A minibinder against a putative TfoX N family protein

The binder covered a small surface near the end of the target chain: one face of a helix and the loop beyond it, where hydrophobic side chains lay beside two acidic ones. The target was a putative TfoX N family protein from Pseudomonadota, possibly a single domain of it.

Target sequence: MSKGEKRLRDLKGFGPKSEEILATVGIHSVDDFMLADSYELYAKLKAKVKGTGLNSIYSIIGAKENIDWREVAKQRKTEVLMRLDEMGLAPK

Starting sequence of the 65-residue binder: SKQEEIESLKLQLVQLKRHFRRLEREYKEAKKSSKAEAKRLERRMDFVIGIMKEVKKELKRVIAQ

Modelled complex:
């Protein structure tokens, strides 16, 4: 679908700042973003971008699923935290 | 619904307990060979305990609504 191309900043919970941040890790389009694994993308952001924290992974998931990140946090926090622990990326 | 929230939180505790038991098994093995790895696993076990405490707190809150 090429009509009305959506930009990263147009995704739920994203804006121009989100678009800038994603560019620093090589994500330049909605298609690239949707293809990237959420947790692998989070790992890249955590390594490269100061201030990356739990809200970032909730926001990535929310943008992919068109869900407010606060709702993602409410419903999936345990799943996210267990997965981050398995990856060695748990917050501390 | 309230009942759906309660069931979801209970399921989360089941999943957390299962994850914790996996960490315990790894910890017991690590104690045999690597003090550093055992220490890392202890910290991860404490992290999971913290999550369980938060889920139990939320479960109590939802039941009391």
């Amino acid at each position: 679908m090429s009509k009305g191309e959506k930009r990263l900043r147009d995704l739920k919970g994203f804006g121009p700042k989100s678009e800038e941040i994603l560019a620093t890790v090589g994500i330049h389009s909605v298609d690239d973003f949707m293809l990237a694994d959420s947790y692998e993308l989070y790992a890249k952001l955590k390594a490269k971008v100061k201030g990356t924290g739990l809200n970032s992974i909730y926001s990535i998931i929310g943008a992919k699923e068109n869900i407010d990140w606060r709702e993602v946090a409410k419903q999936r926090k345990t799943e996210v935290l267990m997965r981050l622990d398995e990856m060695g990326l748990a917050p501390k | 619904s309230k009942q759906e929230e309660i069931e979801s939180l209970k399921l989360q505790l089941v999943q957390l307990k299962r994850h914790f038991r996996r960490l315990e098994r790894e910890y017991k093995e690590a104690k045999k060979s690597s003090k550093a790895e055992a220490k890392r696993l202890e910290r991860r076990m404490d992290f999971v305990i913290g999550i369980m405490k938060e889920v139990k707190k939320e479960l109590k809150r939802v039941i009391a609504q």

Every structure here, and every gain, loss or tie, was a computational estimate rather than a measurement.

From the binder's first helix, Gln12 hydrogen-bonded to target Thr78, Gln15 rested on target Met82, and Leu16 touched both. Binder His19 lay against target Met82 and Glu86 and hydrogen-bonded to Asp85, while binder Arg22 formed a salt bridge with Glu86. From the second helix, Arg44 paired with target Asp85, Phe47 covered target Leu81, Asp85, Ala90 and Pro91, and Ile51 met Leu81. Each variant was built on the best design so far, the current lead.

The first variant had leucine in place of Gln15, glutamine in place of His19 and alanine in place of Phe47. The bottom line was much poorer predicted binding. No reliable bound arrangement emerged. Alanine could hardly fill the space of the ring that had covered target Leu81 and the loop, but both neighbors of target Met82 that changed with it could have shared the blame.

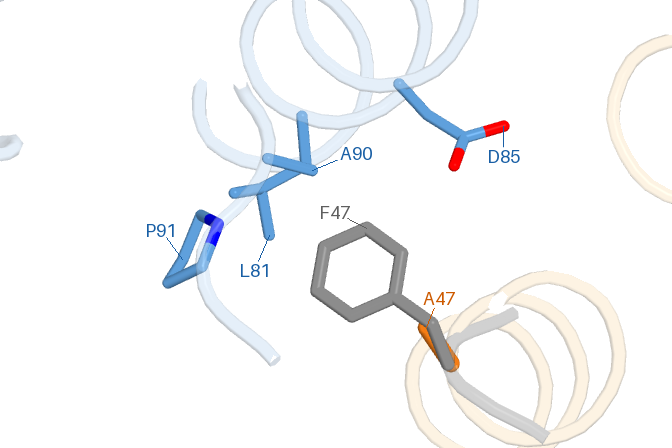
Alanine in place of binder Phe47, with the old side chain gray, the new one orange, and target Leu81, Asp85, Ala90 and Pro91 blue. Only one of the repeated predictions is pictured each time, with dashes for its possible hydrogen bonds; a bond that most other predictions lack is treated as absent in the text.

Tyrosine in place of Phe47 was, by prediction, a probable impairment. The new ring touched the same four target residues, so the contacts did not explain the loss. Perhaps the added hydroxyl, which is costly to remove from water, suited this largely nonpolar spot poorly.

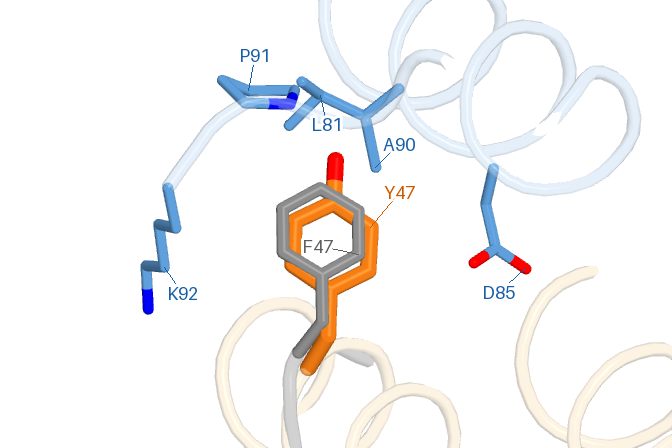
Tyrosine in place of binder Phe47, beside target Leu81, Asp85, Ala90, Pro91 and Lys92.

For histidine in place of Leu16, histidine in place of Arg22 and threonine in place of Ile51, computed affinity was far lower than the current lead's. The binder could not be placed with confidence. Two hydrophobic side chains facing target Thr78, Leu81 and Met82 had become polar, and the arginine paired with target Glu86 was gone. Any of these could have mattered.

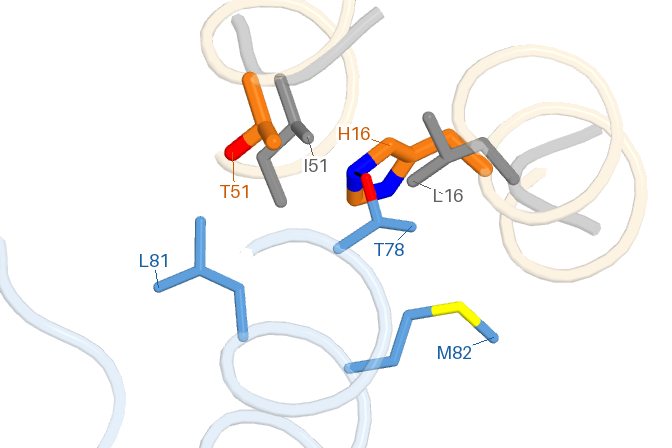
Histidine and threonine in place of binder Leu16 and Ile51, near target Thr78, Leu81 and Met82.

With tyrosine in place of Arg22, the binder was expected to bind less tightly. The salt bridge to target Glu86 disappeared, and tyrosine found no lasting contact. This single mutation suggested that the charge pair contributed in a way a neutral ring could not.

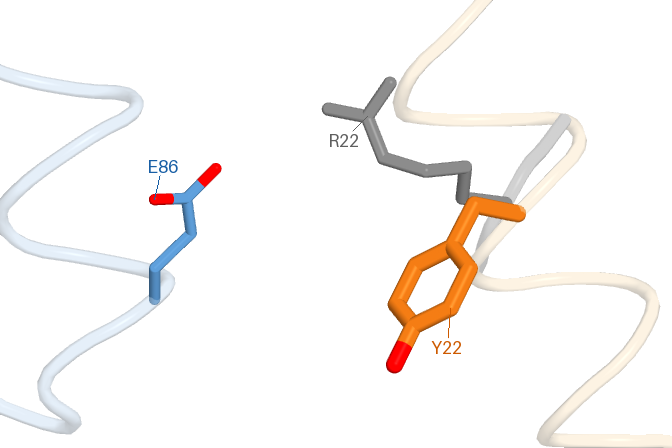
Tyrosine in place of binder Arg22, shown with target Glu86.

The binder next received isoleucine in place of Leu16, glutamine in place of Arg22 and leucine in place of Ile51. The predicted outcome was a decline. Ile16 kept target Thr78 and Met82, and Leu51 reached Thr78 as well as Leu81. Gln22, however, made no stable contact, and binder Arg44 stopped packing against target Asp85. Losing the Glu86 bridge again was a plausible cause, though not an isolated one.

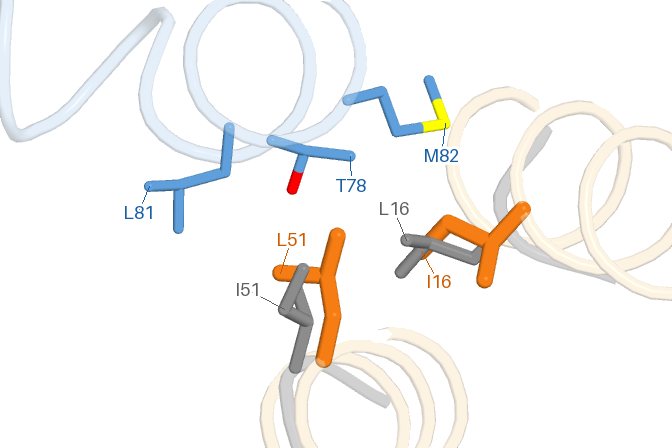
Isoleucine and leucine in place of binder Leu16 and Ile51, near target Thr78, Leu81 and Met82.

The verdict on arginine in place of Gln15, methionine in place of Leu16 and isoleucine in place of Arg44 was much poorer modelled binding. The complex was too uncertain to yield new contacts. Isoleucine could not offer target Asp85 a positive charge, and the other mutations may have disturbed the packing around target Met82.

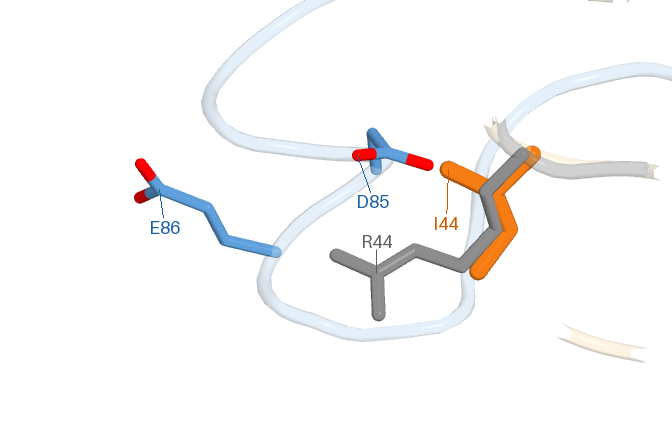
Isoleucine in place of binder Arg44, overlaid on the earlier design's pose near target Asp85 and Glu86.

Leucine in place of Glu37 was computed to be a probable improvement. Neither side chain at this second-helix position held a contact with the target, so the interface offered no explanation. Leucine favors helices and might have steadied the binder itself. This variant became the current lead, and Leu37 was carried forward.

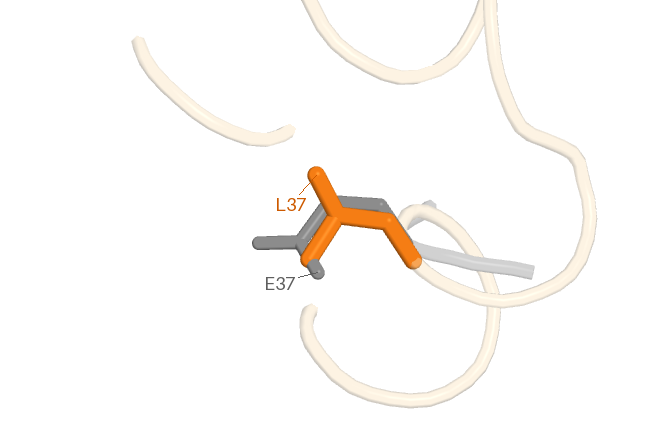
Leucine in place of binder Glu37, with no target residue near enough to draw.

With phenylalanine in place of Leu23, glutamate in place of Arg44 and tryptophan in place of Phe47, predicted affinity fell far below the new lead's. No dependable pose remained. Glutamate put a negative charge where arginine had paired with target Asp85, inviting repulsion. The larger rings might also have crowded that area, since binder Leu23 had grazed Asp85 and Phe47 had rested on it.

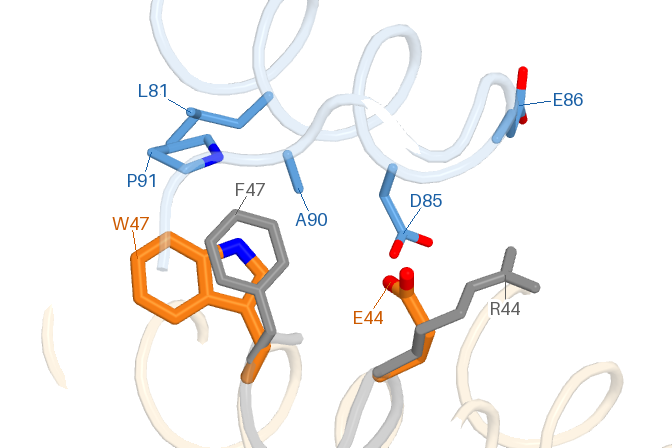
Tryptophan and glutamate in place of binder Phe47 and Arg44, overlaid on the earlier pose near target Leu81, Asp85, Glu86, Ala90 and Pro91.

With leucine in place of Arg44, the binder was expected to bind far less tightly. This one mutation was enough to leave its position on the target unresolved. Leucine retained hydrocarbon bulk but had no charge, which pointed to the salt bridge with target Asp85 as an anchor.

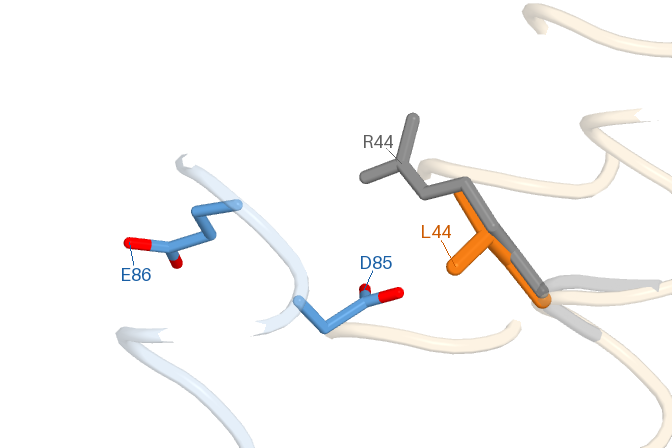
Leucine in place of binder Arg44, superimposed on the earlier pose beside target Asp85 and Glu86.

Three mutations were then made together: alanine in place of Glu7, valine in place of Leu23 and valine in place of Ile51. The outcome for predicted binding was an improvement. In the first helix, position 7 still had no stable target contact, and Val23 only brushed target Asp85, as leucine had. Val51 kept target Leu81 with one carbon fewer. Binder Arg44 now also hydrogen-bonded to the backbone of Asp85, but the contacts did not clearly explain the gain, and no mutation could be credited alone. All three joined Leu37 in the current lead.

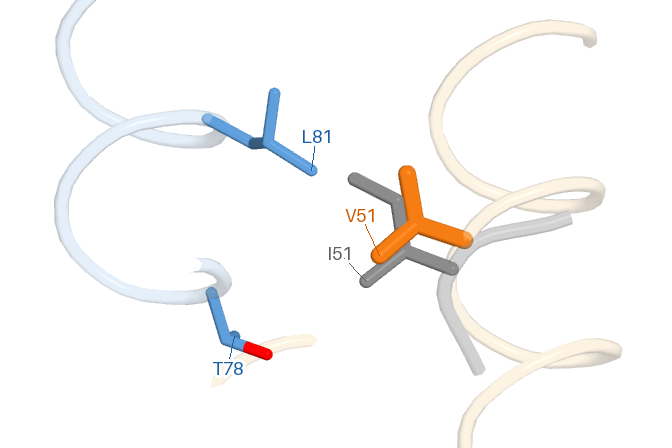
Valine in place of binder Ile51, beside target Thr78 and Leu81.

For arginine in place of Lys17, tyrosine in place of His19 and arginine in place of Lys57, the upshot was much poorer computed binding. No trustworthy complex resulted. Neither lysine had engaged the target steadily, whereas His19 had nestled among target Met82, Asp85 and Glu86. Tyrosine was therefore the likeliest suspect, perhaps too long to reproduce the hydrogen bond to Asp85, although it was not tested alone.

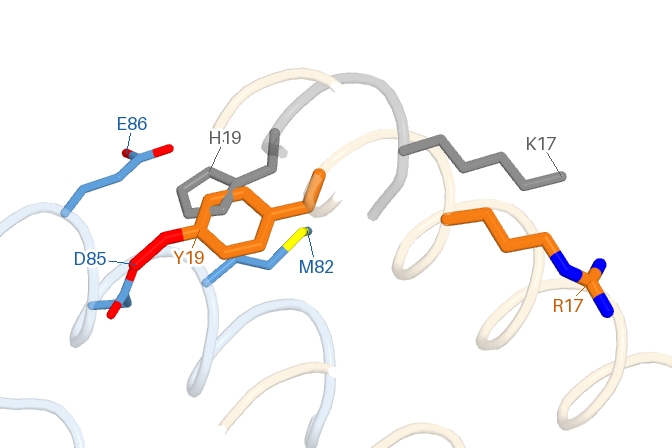
Tyrosine and arginine in place of binder His19 and Lys17, with target Met82, Asp85 and Glu86.

Valine in place of Gln12, leucine in place of Arg22 and methionine in place of Arg44 amounted to a probable severe impairment in the model. The binding mode became uncertain. These nonpolar side chains could supply neither the hydrogen bond to target Thr78 nor the bridges to target Glu86 and Asp85, and their effects could not be separated.

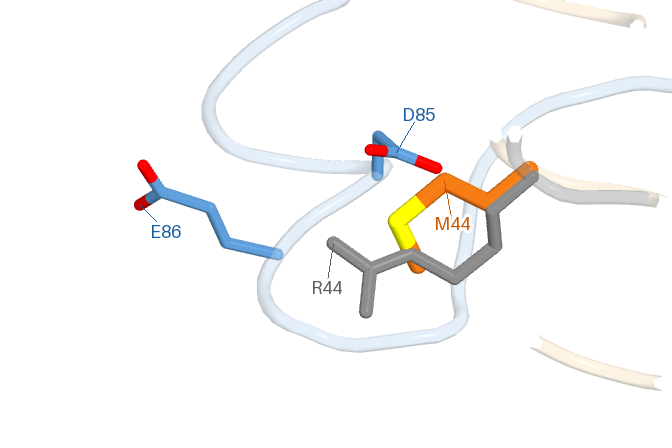
Methionine in place of binder Arg44, laid onto the earlier pose near target Asp85 and Glu86.

The variant with phenylalanine in place of Arg44 had far lower predicted affinity than the current lead. It also lacked a convincing pose. An aromatic ring apparently served target Asp85 no better than leucine had, reinforcing the case for charge and hydrogen bonding here.

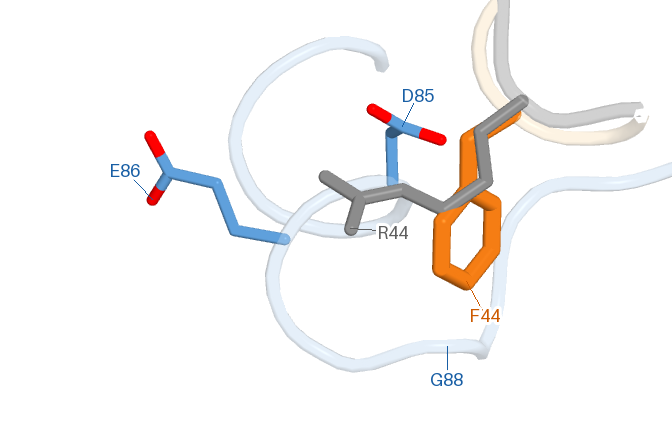
Phenylalanine in place of binder Arg44, overlaid on the earlier pose with target Asp85, Glu86 and Gly88.

With glutamate in place of Arg22, alanine in place of Phe47 and phenylalanine in place of Val48, the binder was expected to bind much less tightly. Its new contacts could not be assigned. Glutamate may have repelled target Glu86, and alanine removed the ring spanning target Leu81 and the loop. A ring at position 48, where valine had only skimmed target Asp85, did not rescue the combination.

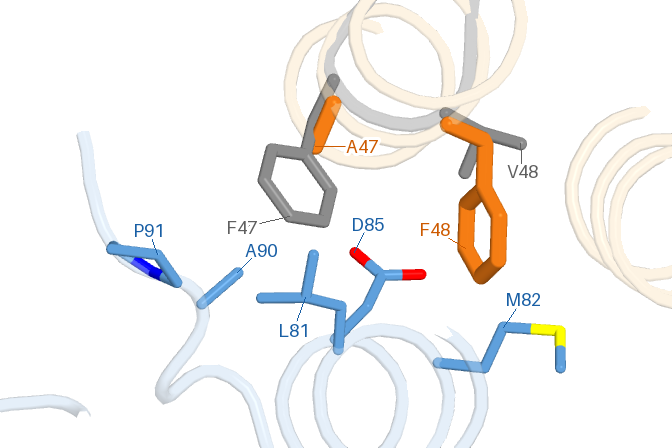
Alanine and phenylalanine in place of binder Phe47 and Val48, near target Leu81, Met82, Asp85, Ala90 and Pro91.

The binder was given asparagine in place of Arg21. The outcome was essentially no change in predicted binding, and the current lead stayed. Neither residue at this first-helix position held on to the target. Binder Arg44 lost its hydrogen bond to the backbone of target Asp85, suggesting that this bond mattered less than the salt bridge.

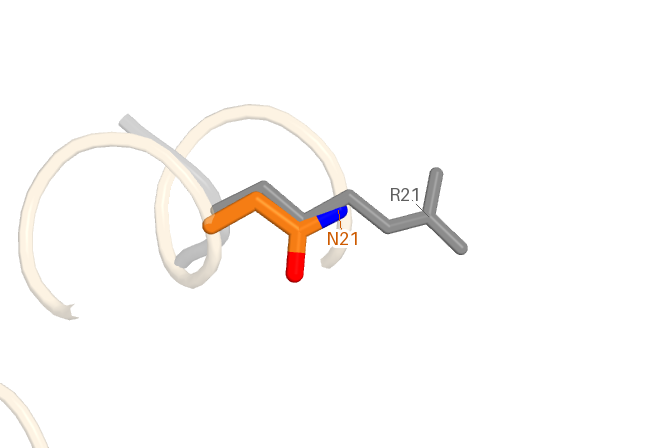
Asparagine in place of binder Arg21, with no target residue close enough to show.

The bottom line on alanine in place of Lys35 was that modelled binding was about the same, so the mutation was not kept. This second-helix position had no stable target contact before or after. The backbone hydrogen bond from binder Arg44 to target Asp85 again vanished without evident cost.

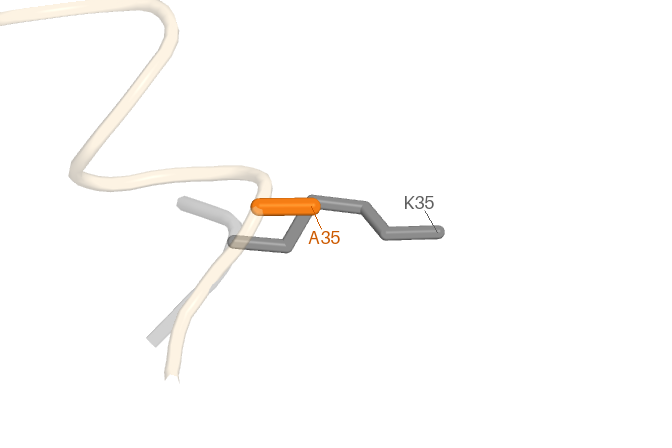
Alanine in place of binder Lys35, with no target residue within drawing range.

The best design overall carried Ala7, Val23, Leu37 and Val51. It was predicted to be far better than the start, with a confidently modelled interface.

Final sequence: SKQEEIASLKLQLVQLKRHFRRVEREYKEAKKSSKALAKRLERRMDFVIGVMKEVKKELKRVIAQ

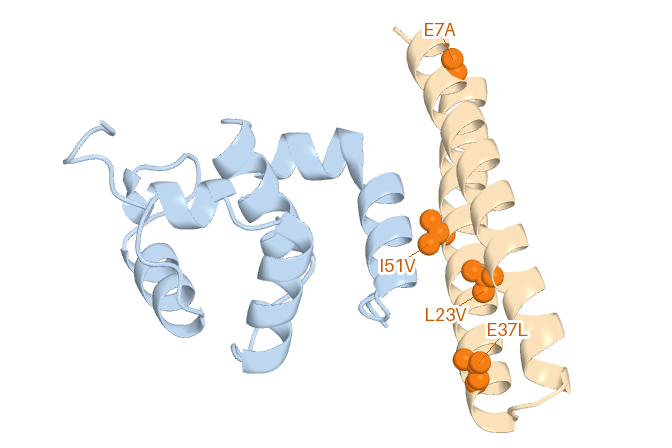
The whole final complex, with the target pale blue, the binder pale orange and the side chains that differ from the start as orange spheres.

The predictions favored a binder that met the target's two acids with positive charges: above all Arg44 for target Asp85, then Arg22 for target Glu86. They preferred phenylalanine to tyrosine at binder position 47, over target Leu81, Ala90 and Pro91. On weaker evidence from combined mutations, they favored keeping binder His19 hydrogen-bonded to Asp85, binder Gln12, Gln15 and Leu16 along target Thr78 and Met82, and a compact hydrophobic residue such as Val51 against Leu81. The choices to avoid were nonpolar residues at 44, neutral ones at 22 and, less certainly, acids at either position or loss of the ring at 47. The predicted gains came from mutations outside the interface or conservative ones within it, with the central contacts preserved.